The target is the flagellar assembly factor FliW, from Bacillales.

Target sequence: MSGTQNISIGKLFFEEGLPGFPDMQFFNISKEEANAPFYQMNSTEDETIGFWLIDPFVFFPEYQFVLPEYAKASLRLEDQNPSVAVLNIITLREEGQITINLKAPIVINRENRMAKQVILNEESYSLRHPLFQ

Starting minibinder: LKIRAALKSPKLLREIIEESIRMMEAGQLEAGAIQLLEIAWMVAQSGNRELMETYLEVIREGRDEARGTENYLSLKQLYKLLLKIYESQ

A model of the two together, with the target as the first chain:
């Protein structure tokens, strides 16, 4: 199943930065292949800081969550029919395992390009879920 | 080398896989491994069995050549993953 999100490449603004990088607010998102669900996100403030992201719904069609009200306010999201995109960080772990952080999606307001990494209160989601099982 | 162009032939696919492995050897372990993952996804979506078999062959060769290095474990896991993905096709 291919990805269903329409995510424009370009600049993102993390008003509160990222967990672990609270001072990094400006990132650029890019991708090599338009039809593939993989993205690169790099800080425009420090070129050594970057992350690989994926469209989680391509790999986990039933992935879902309720966005907390504080995150909706922080992203300036409308109460009804919000225009959002969701990307999750993937990491290469020891032993060559690739994991996805399902517990902390990056949520993007597609209209204003604000973004936030949101720590979900859902206990079944893992910070280090195997990307392929 | 663009991944889409690599899907045109087994020769071009081998070249991009080998480039990705060289990235891993040059210290870009995560970037190379993720590029290999993206290639695997594109090959799977193509449905082309010749490309799938080529990918498995090239990764097996790269894994065997990497024995004794830190890349070995990453390529070993990738090969096991590719077998699982492509054999389910």
């Amino acid at each position: 199943m291919s990805g269903t999100q329409n995510i424009s490449i370009g600049k993102l603004f993390f008003e509160e930065g990222l967990p672990g990088f609270p001072d990094m607010q400006f990132f650029n998102i890019s991708k090599e292949e338009a039809n593939a669900p993989f993205y690169q996100m790099n800080s425009t403030e420090d070129e050594t800081i970057g992350f690989w992201l994926i469209d989680p719904f391509v790999f986990f069609p039933e992935y879902q969550f309720v966005l907390p009200e504080y995150a909706k306010a922080s992203l300036r999201l409308e109460d009804q029919n919000p225009s959002v995109a969701v990307l999750n960080i993937i990491t290469l772990r020891e032993e060559g395992q690739i994991t996805i952080n399902l517990k902390a999606p990056i949520v993007i307001n597609r209209e204003n390009r604000m973004a936030k990494q949101v720590i979900l209160n859902e206990e079944s989601y893992s910070l280090r879920h195997p990307l392929f099982q | 080398l663009k991944i889409r162009a690599a899907l045109k032939s087994p020769k071009l696919l081998r070249e991009i896989i080998e480039e990705s492995i060289r990235m891993m050897e040059a210290g870009q372990l995560e970037a190379g491994a993720i590029q290999l993952l993206e290639i695997a996804w594109m090959v799977a979506q193509s449905g082309n069995r010749e490309l799938m078999e080529t990918y498995l062959e090239v990764i097996r060769e790269g894994r065997d050549e990497a024995r004794g290095t830190e890349n070995y474990l990453s390529l070993k896991q990738l090969y096991k993953l590719l077998l699982k993905i492509y054999e389910s096709q």

All structures and binding outcomes here are computed predictions, and none has been measured in an experiment.

## Round 1: Leu37Ala

What happens when Leu37Ala shortens a side chain in the binder's third helix? The substitution is predicted to be strongly beneficial, and this variant becomes the template, the design on which further substitutions are made. Leucine touches the target's Phe38, Ile98 and Phe132. Alanine keeps only Phe132, which binder Ile85 no longer reaches. Lost contacts do not explain a gain, but leucine may crowd this hydrophobic patch.

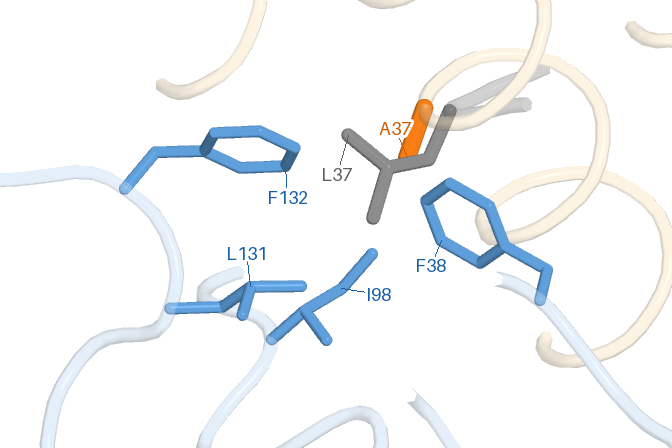
Leu37Ala, with the old side chain gray, the new one orange, and target Phe38, Ile98, Leu131 and Phe132 blue. These views use one predicted model apiece and draw its polar contacts as dashes; the text goes by what most predictions agree on, which may be fewer bonds.

## Round 2: Lys84Phe

How does an aromatic ring fare in the fifth helix? Lys84Phe is predicted to be strongly deleterious and is dropped. Lysine only grazes the target's terminal Gln133, yet the variant cannot be placed reliably on FliW. A flexible, charged side chain may suit this polar chain end better.

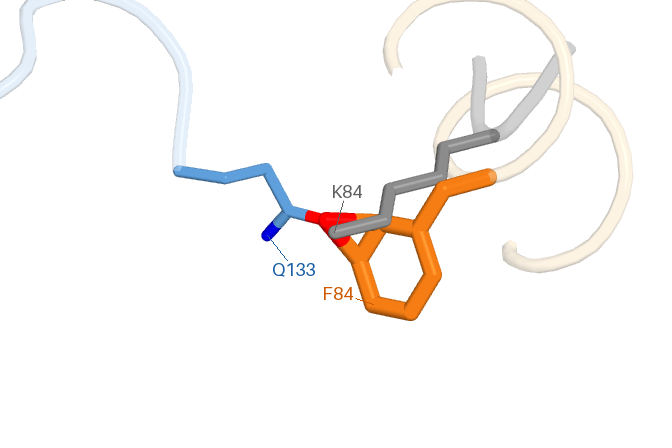
Lys84Phe beside target Gln133.

## Round 3: Leu29Phe

And where phenylalanine replaces a residue that is already hydrophobic? Leu29Phe is also predicted to be strongly deleterious, so leucine stays. It rests against target Leu92, whereas the variant has no dependable binding arrangement. Perhaps the rigid ring is too bulky here.

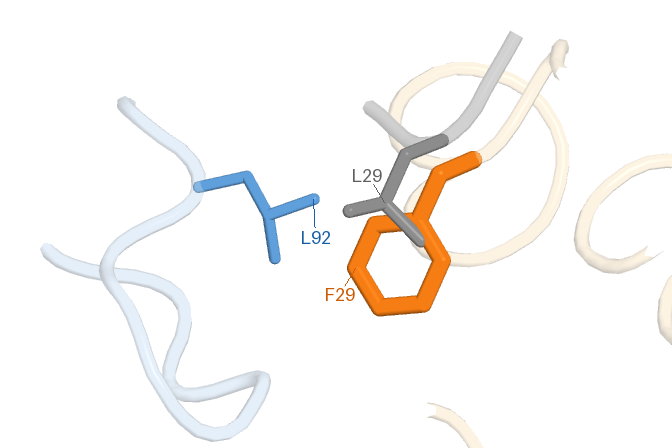
Leu29Phe beside target Leu92.

## Round 4: Glu38Tyr + Ser74Ala

What comes of adding a ring and removing a hydroxyl with Glu38Tyr + Ser74Ala? The pair is predicted to be deleterious, and the template stands. Tyrosine keeps glutamate's contacts with target Glu33, Ala36 and Phe38 and adds Pro37. Serine skims target Leu92 and Gly96, alanine only Gly96, and binder Lys84 gains a hydrogen bond to the target's Gln133 backbone. These contacts offer no clear cause for the decline.

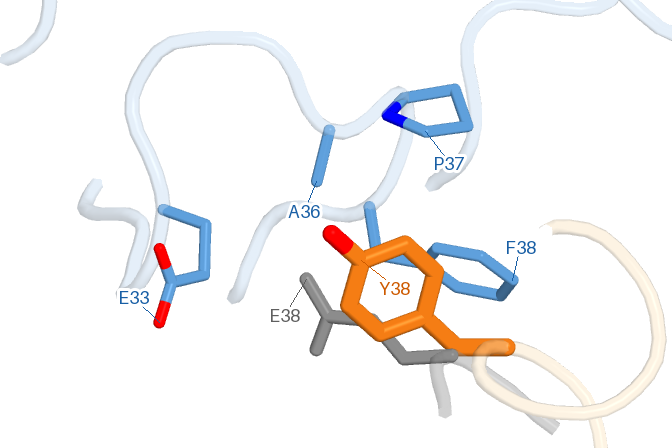
Glu38Tyr among target Glu33, Ala36, Pro37 and Phe38.

## Round 5: Ser74Ala

What does Ser74Ala do alone? It is predicted to be beneficial and joins the template, which points to tyrosine as the previous round's liability. Alanine now settles against target Leu92, which serine only skims, and binder Lys84 again bonds to the target's Gln133 backbone. A methyl group plausibly suits leucine better than a hydroxyl does.

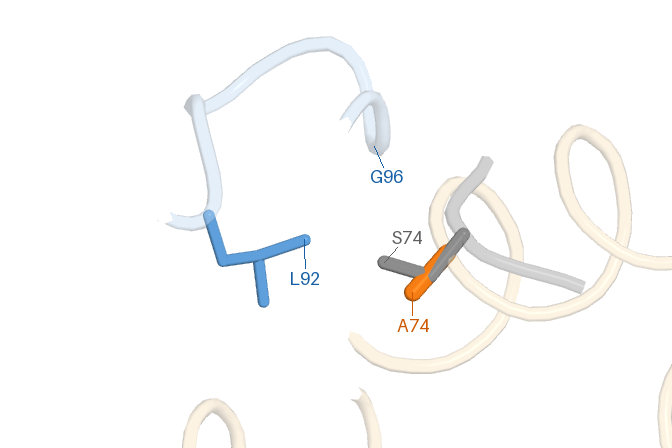
Ser74Ala near target Leu92 and Gly96.

## Round 6: Arg4Ser + Ile34Ala

Suppose Arg4Ser + Ile34Ala trims the first and third helices together: what follows? The prediction is strongly deleterious, and neither substitution is kept. In the template, Arg4 forms a salt bridge with target Glu33, and Ile34 nestles against target Phe38, Trp52 and Ile90. Without them no trustworthy complex emerges, and either loss could be responsible.

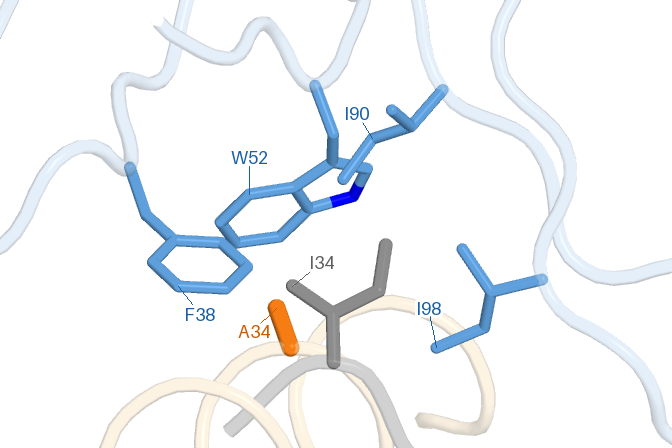
Ile34Ala, overlaid on the earlier design's pose, with target Phe38, Trp52, Ile90 and Ile98.

## Round 7: Ile3Glu

How does the first helix respond to the negative charge of Ile3Glu? This is predicted to be deleterious, so isoleucine remains. It lies against target Glu32, while glutamate merely brushes Glu33. Binder Leu1 and Glu38 pick up target Ala34 and Glu33 respectively, but binder Lys84 loses its hydrogen bond. Repulsion from the acidic loop is a likely cause.

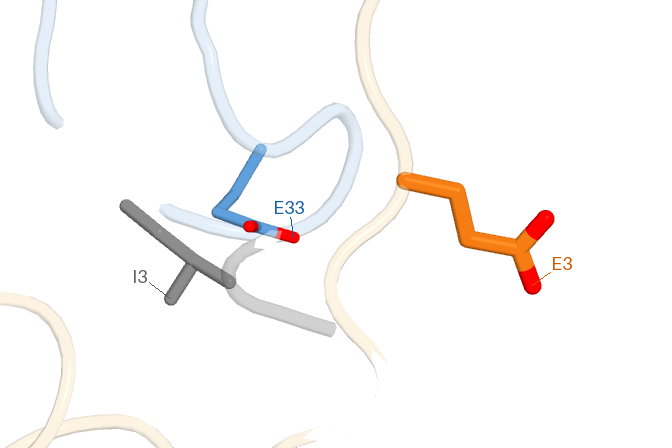
Ile3Glu near target Glu33, with the old binder overlaid on the new pose.

## Round 8: Ile34Tyr

What if binder position 34 grows? Ile34Tyr is predicted to be deleterious and is set aside. Tyrosine retains target Trp52 and Ile90, adds Thr91, Leu92 and Ile98, and hydrogen bonds to the Leu92 backbone. However, it gives up target Phe38, while binder Glu30 loses its own bond to that backbone and its contact with Trp52. The ring seems to displace interactions worth more than those it brings.

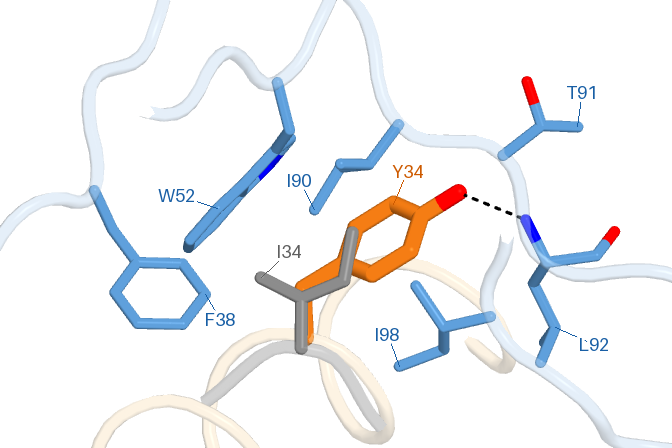
Ile34Tyr among target Phe38, Trp52, Ile90, Thr91, Leu92 and Ile98.

## Round 9: Glu38Asp

Does length matter when the charge stays the same, as in Glu38Asp? The shorter acid is predicted to be strongly deleterious, leaving the template unchanged. Glutamate leans on target Ala36 and Phe38, but with aspartate the binder's placement becomes uncertain. The extra methylene may supply packing that charge cannot replace.

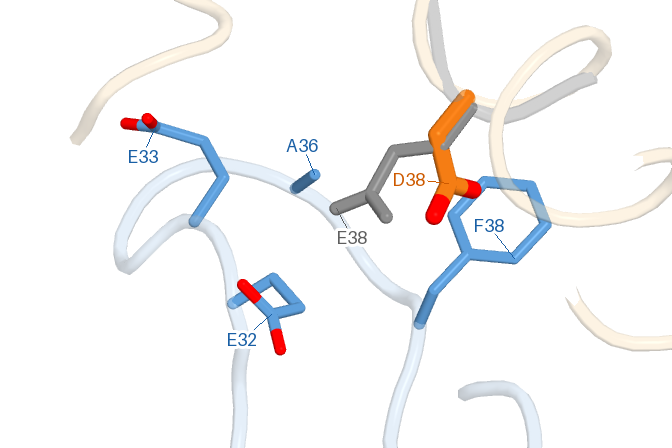
Glu38Asp, overlaid on the earlier design's pose, with target Glu32, Glu33, Ala36 and Phe38.

## Round 10: Glu38Ser

What about a small, uncharged residue there? Glu38Ser is likewise predicted to be strongly deleterious, and glutamate stays. Serine touches target Phe38 but not Ala36, which binder Met42 now contacts, and binder Trp41 loses Phe38. With tyrosine also disfavored, the site appears to prefer glutamate's combination of reach and slender shape.

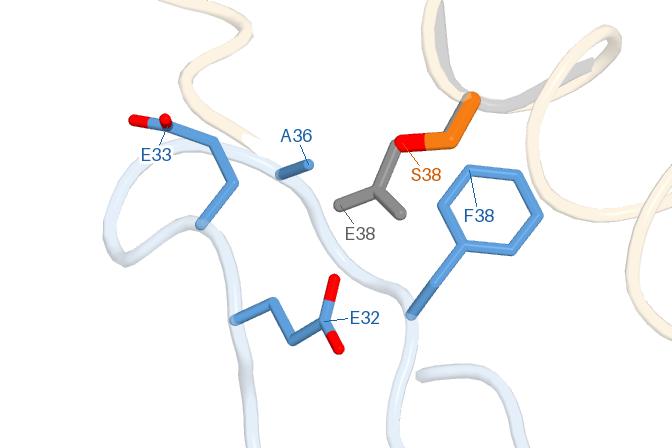
Glu38Ser with target Glu32, Glu33, Ala36 and Phe38.

## Round 11: Ala74Leu

What does a larger hydrophobic group do beside target Leu92? Ala74Leu is predicted to be strongly deleterious and is not carried forward. Leucine keeps Leu92 and adds target Gly96, and binder Ala37 gains target Phe38. Meanwhile binder Gln77 loses Gly96, Trp41 loses Phe38, and Lys84 loses its hydrogen bond. Such scattered changes suggest that the added bulk shifts how the binder sits.

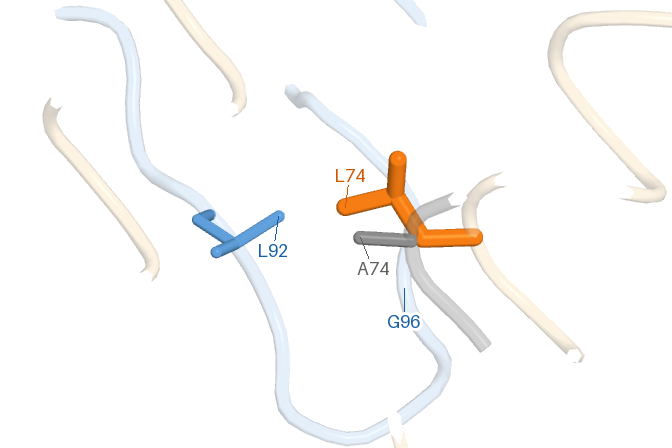
Ala74Leu near target Leu92 and Gly96.

## Round 12: Ala31Asn + Leu81Asp

How does the binder fare when Ala31Asn + Leu81Asp makes hydrophobic positions polar? Together they are predicted to be beneficial, and both enter the template. Asparagine hydrogen bonds to target Trp52, which alanine hardly reaches, while aspartate touches target Phe132 as leucine does. The new bond is an attractive explanation, but neither substitution is tested alone.

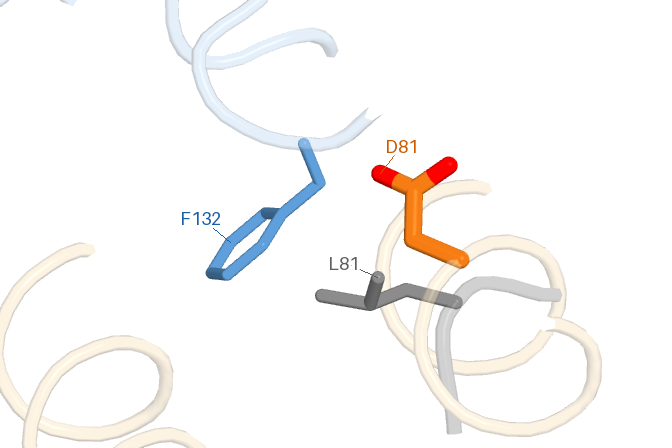
Leu81Asp beside target Phe132.

## Round 13: Asp81Val

What if Asp81Val makes that position hydrophobic again? The change is predicted to be neutral, so the template keeps aspartate. Both residues contact target Phe132, and a backbone hydrogen bond between binder Arg4 and target Glu33 disappears at little apparent cost. Position 81 does not seem to need a negative charge.

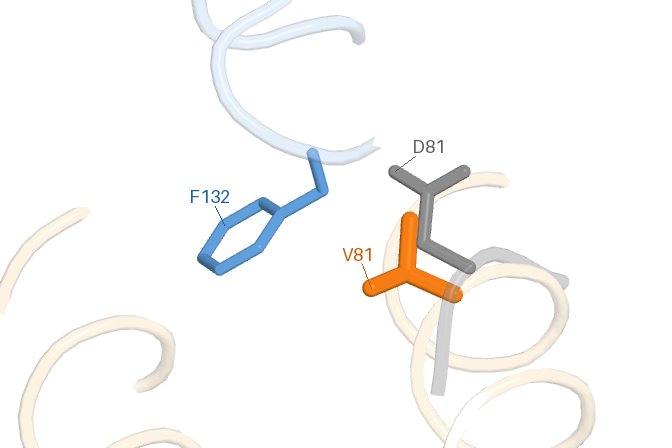
Asp81Val beside target Phe132.

## Round 14: Lys2Ser + Ile16Arg

What results from Lys2Ser + Ile16Arg, at positions with no lasting hold on the target? This pair is predicted to be beneficial and is adopted. Arg16, in the second helix, forms a salt bridge with target Glu32, and Ser2 lightly touches Glu32 and Glu33. Binder Ile3 gains a backbone hydrogen bond with Glu33, while binder Gln35 and Lys84 settle against target Trp52 and Gln133 respectively. Charge pairing plausibly helps, though its share cannot be separated from serine's.

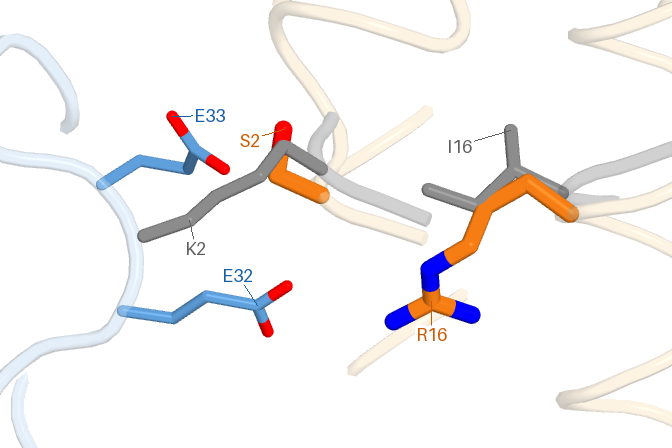
Lys2Ser + Ile16Arg near target Glu32 and Glu33.

## Round 15: Ile34Val + Glu38Trp

What happens when Ile34Val + Glu38Trp shrinks one side chain and enlarges its neighbor a turn away? The combination is predicted to be strongly deleterious and is discarded. Valine keeps target Phe38 and Ile90 but loses Trp52 and Ile98. Tryptophan removes a negative charge near target Glu32 and spreads beyond Ala36 and Phe38 to Pro37, Val58 and Phe59. Other binder residues gain contacts with target Trp52 and Phe132, but binder Arg4 loses its salt bridge and backbone bond with Glu33. The losses may outweigh the added packing.

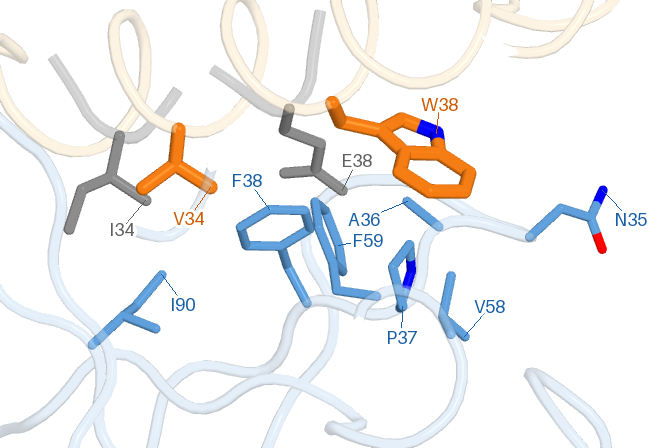
Ile34Val + Glu38Trp with target Ala36, Pro37, Phe38, Val58, Phe59 and Ile90.

## Round 16: Glu38Asp + Asp81Arg

How does the shorter acid behave with a distant arginine, in Glu38Asp + Asp81Arg? The result is predicted to be strongly deleterious, and the template holds. Asp38 stays near target Glu32 and Phe38 but loses Ala36. Arg81 keeps target Phe132 and bonds to the backbone of Gln133, against which binder Lys84 no longer rests. Binder Ala37 gains Phe38, and binder Gln77 bonds to target Gln97. Round 9 makes Glu38Asp the likelier cause.

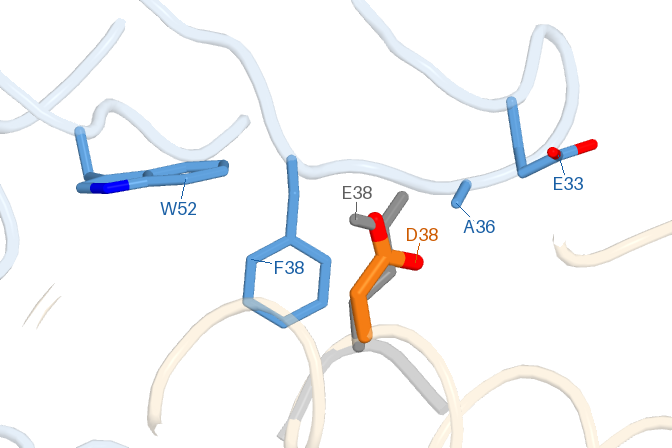
Glu38Asp with target Glu33, Ala36, Phe38 and Trp52.

## What FliW wants from a binder

The best design in the series carries Lys2Ser + Ile16Arg + Ala31Asn + Leu37Ala + Ser74Ala + Leu81Asp and is predicted to be far better than the start.

Its sequence: LSIRAALKSPKLLRERIEESIRMMEAGQLENGAIQLAEIAWMVAQSGNRELMETYLEVIREGRDEARGTENYLALKQLYKDLLKIYESQ

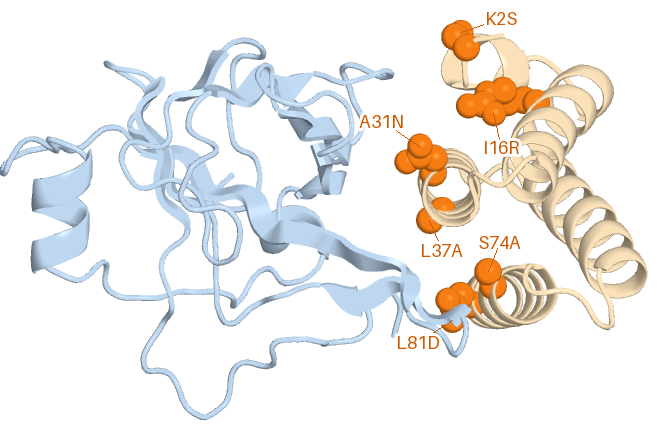
The final complex, with the target pale blue, the binder pale orange, and side chains that differ from the start as orange spheres.

The predictions favor an interface centered on the binder's third helix. Leu29, Glu30 and Ala33 meet target Leu92, Asn31 bonds to target Trp52, and Ile34 fits among target Phe38, Trp52, Ile90 and Ile98. Trp41, never varied, covers target Ala36 through Phe38, Val58 and Phe59. Glutamate is preferred at binder position 38 over the shorter and aromatic residues tried, and alanine over leucine at positions 37 and 74.

At the edges, the favored design keeps Ile3, Arg4 and Arg16 against the target's acidic Glu32 and Glu33, and Lys84 beside target Gln133, while binder position 81 accepts aspartate or valine. The predictions discourage an acid at binder position 3 and aromatic rings at 29, 34, 38 and 84. On this surface, a larger side chain can touch more of the target and still weaken predicted binding.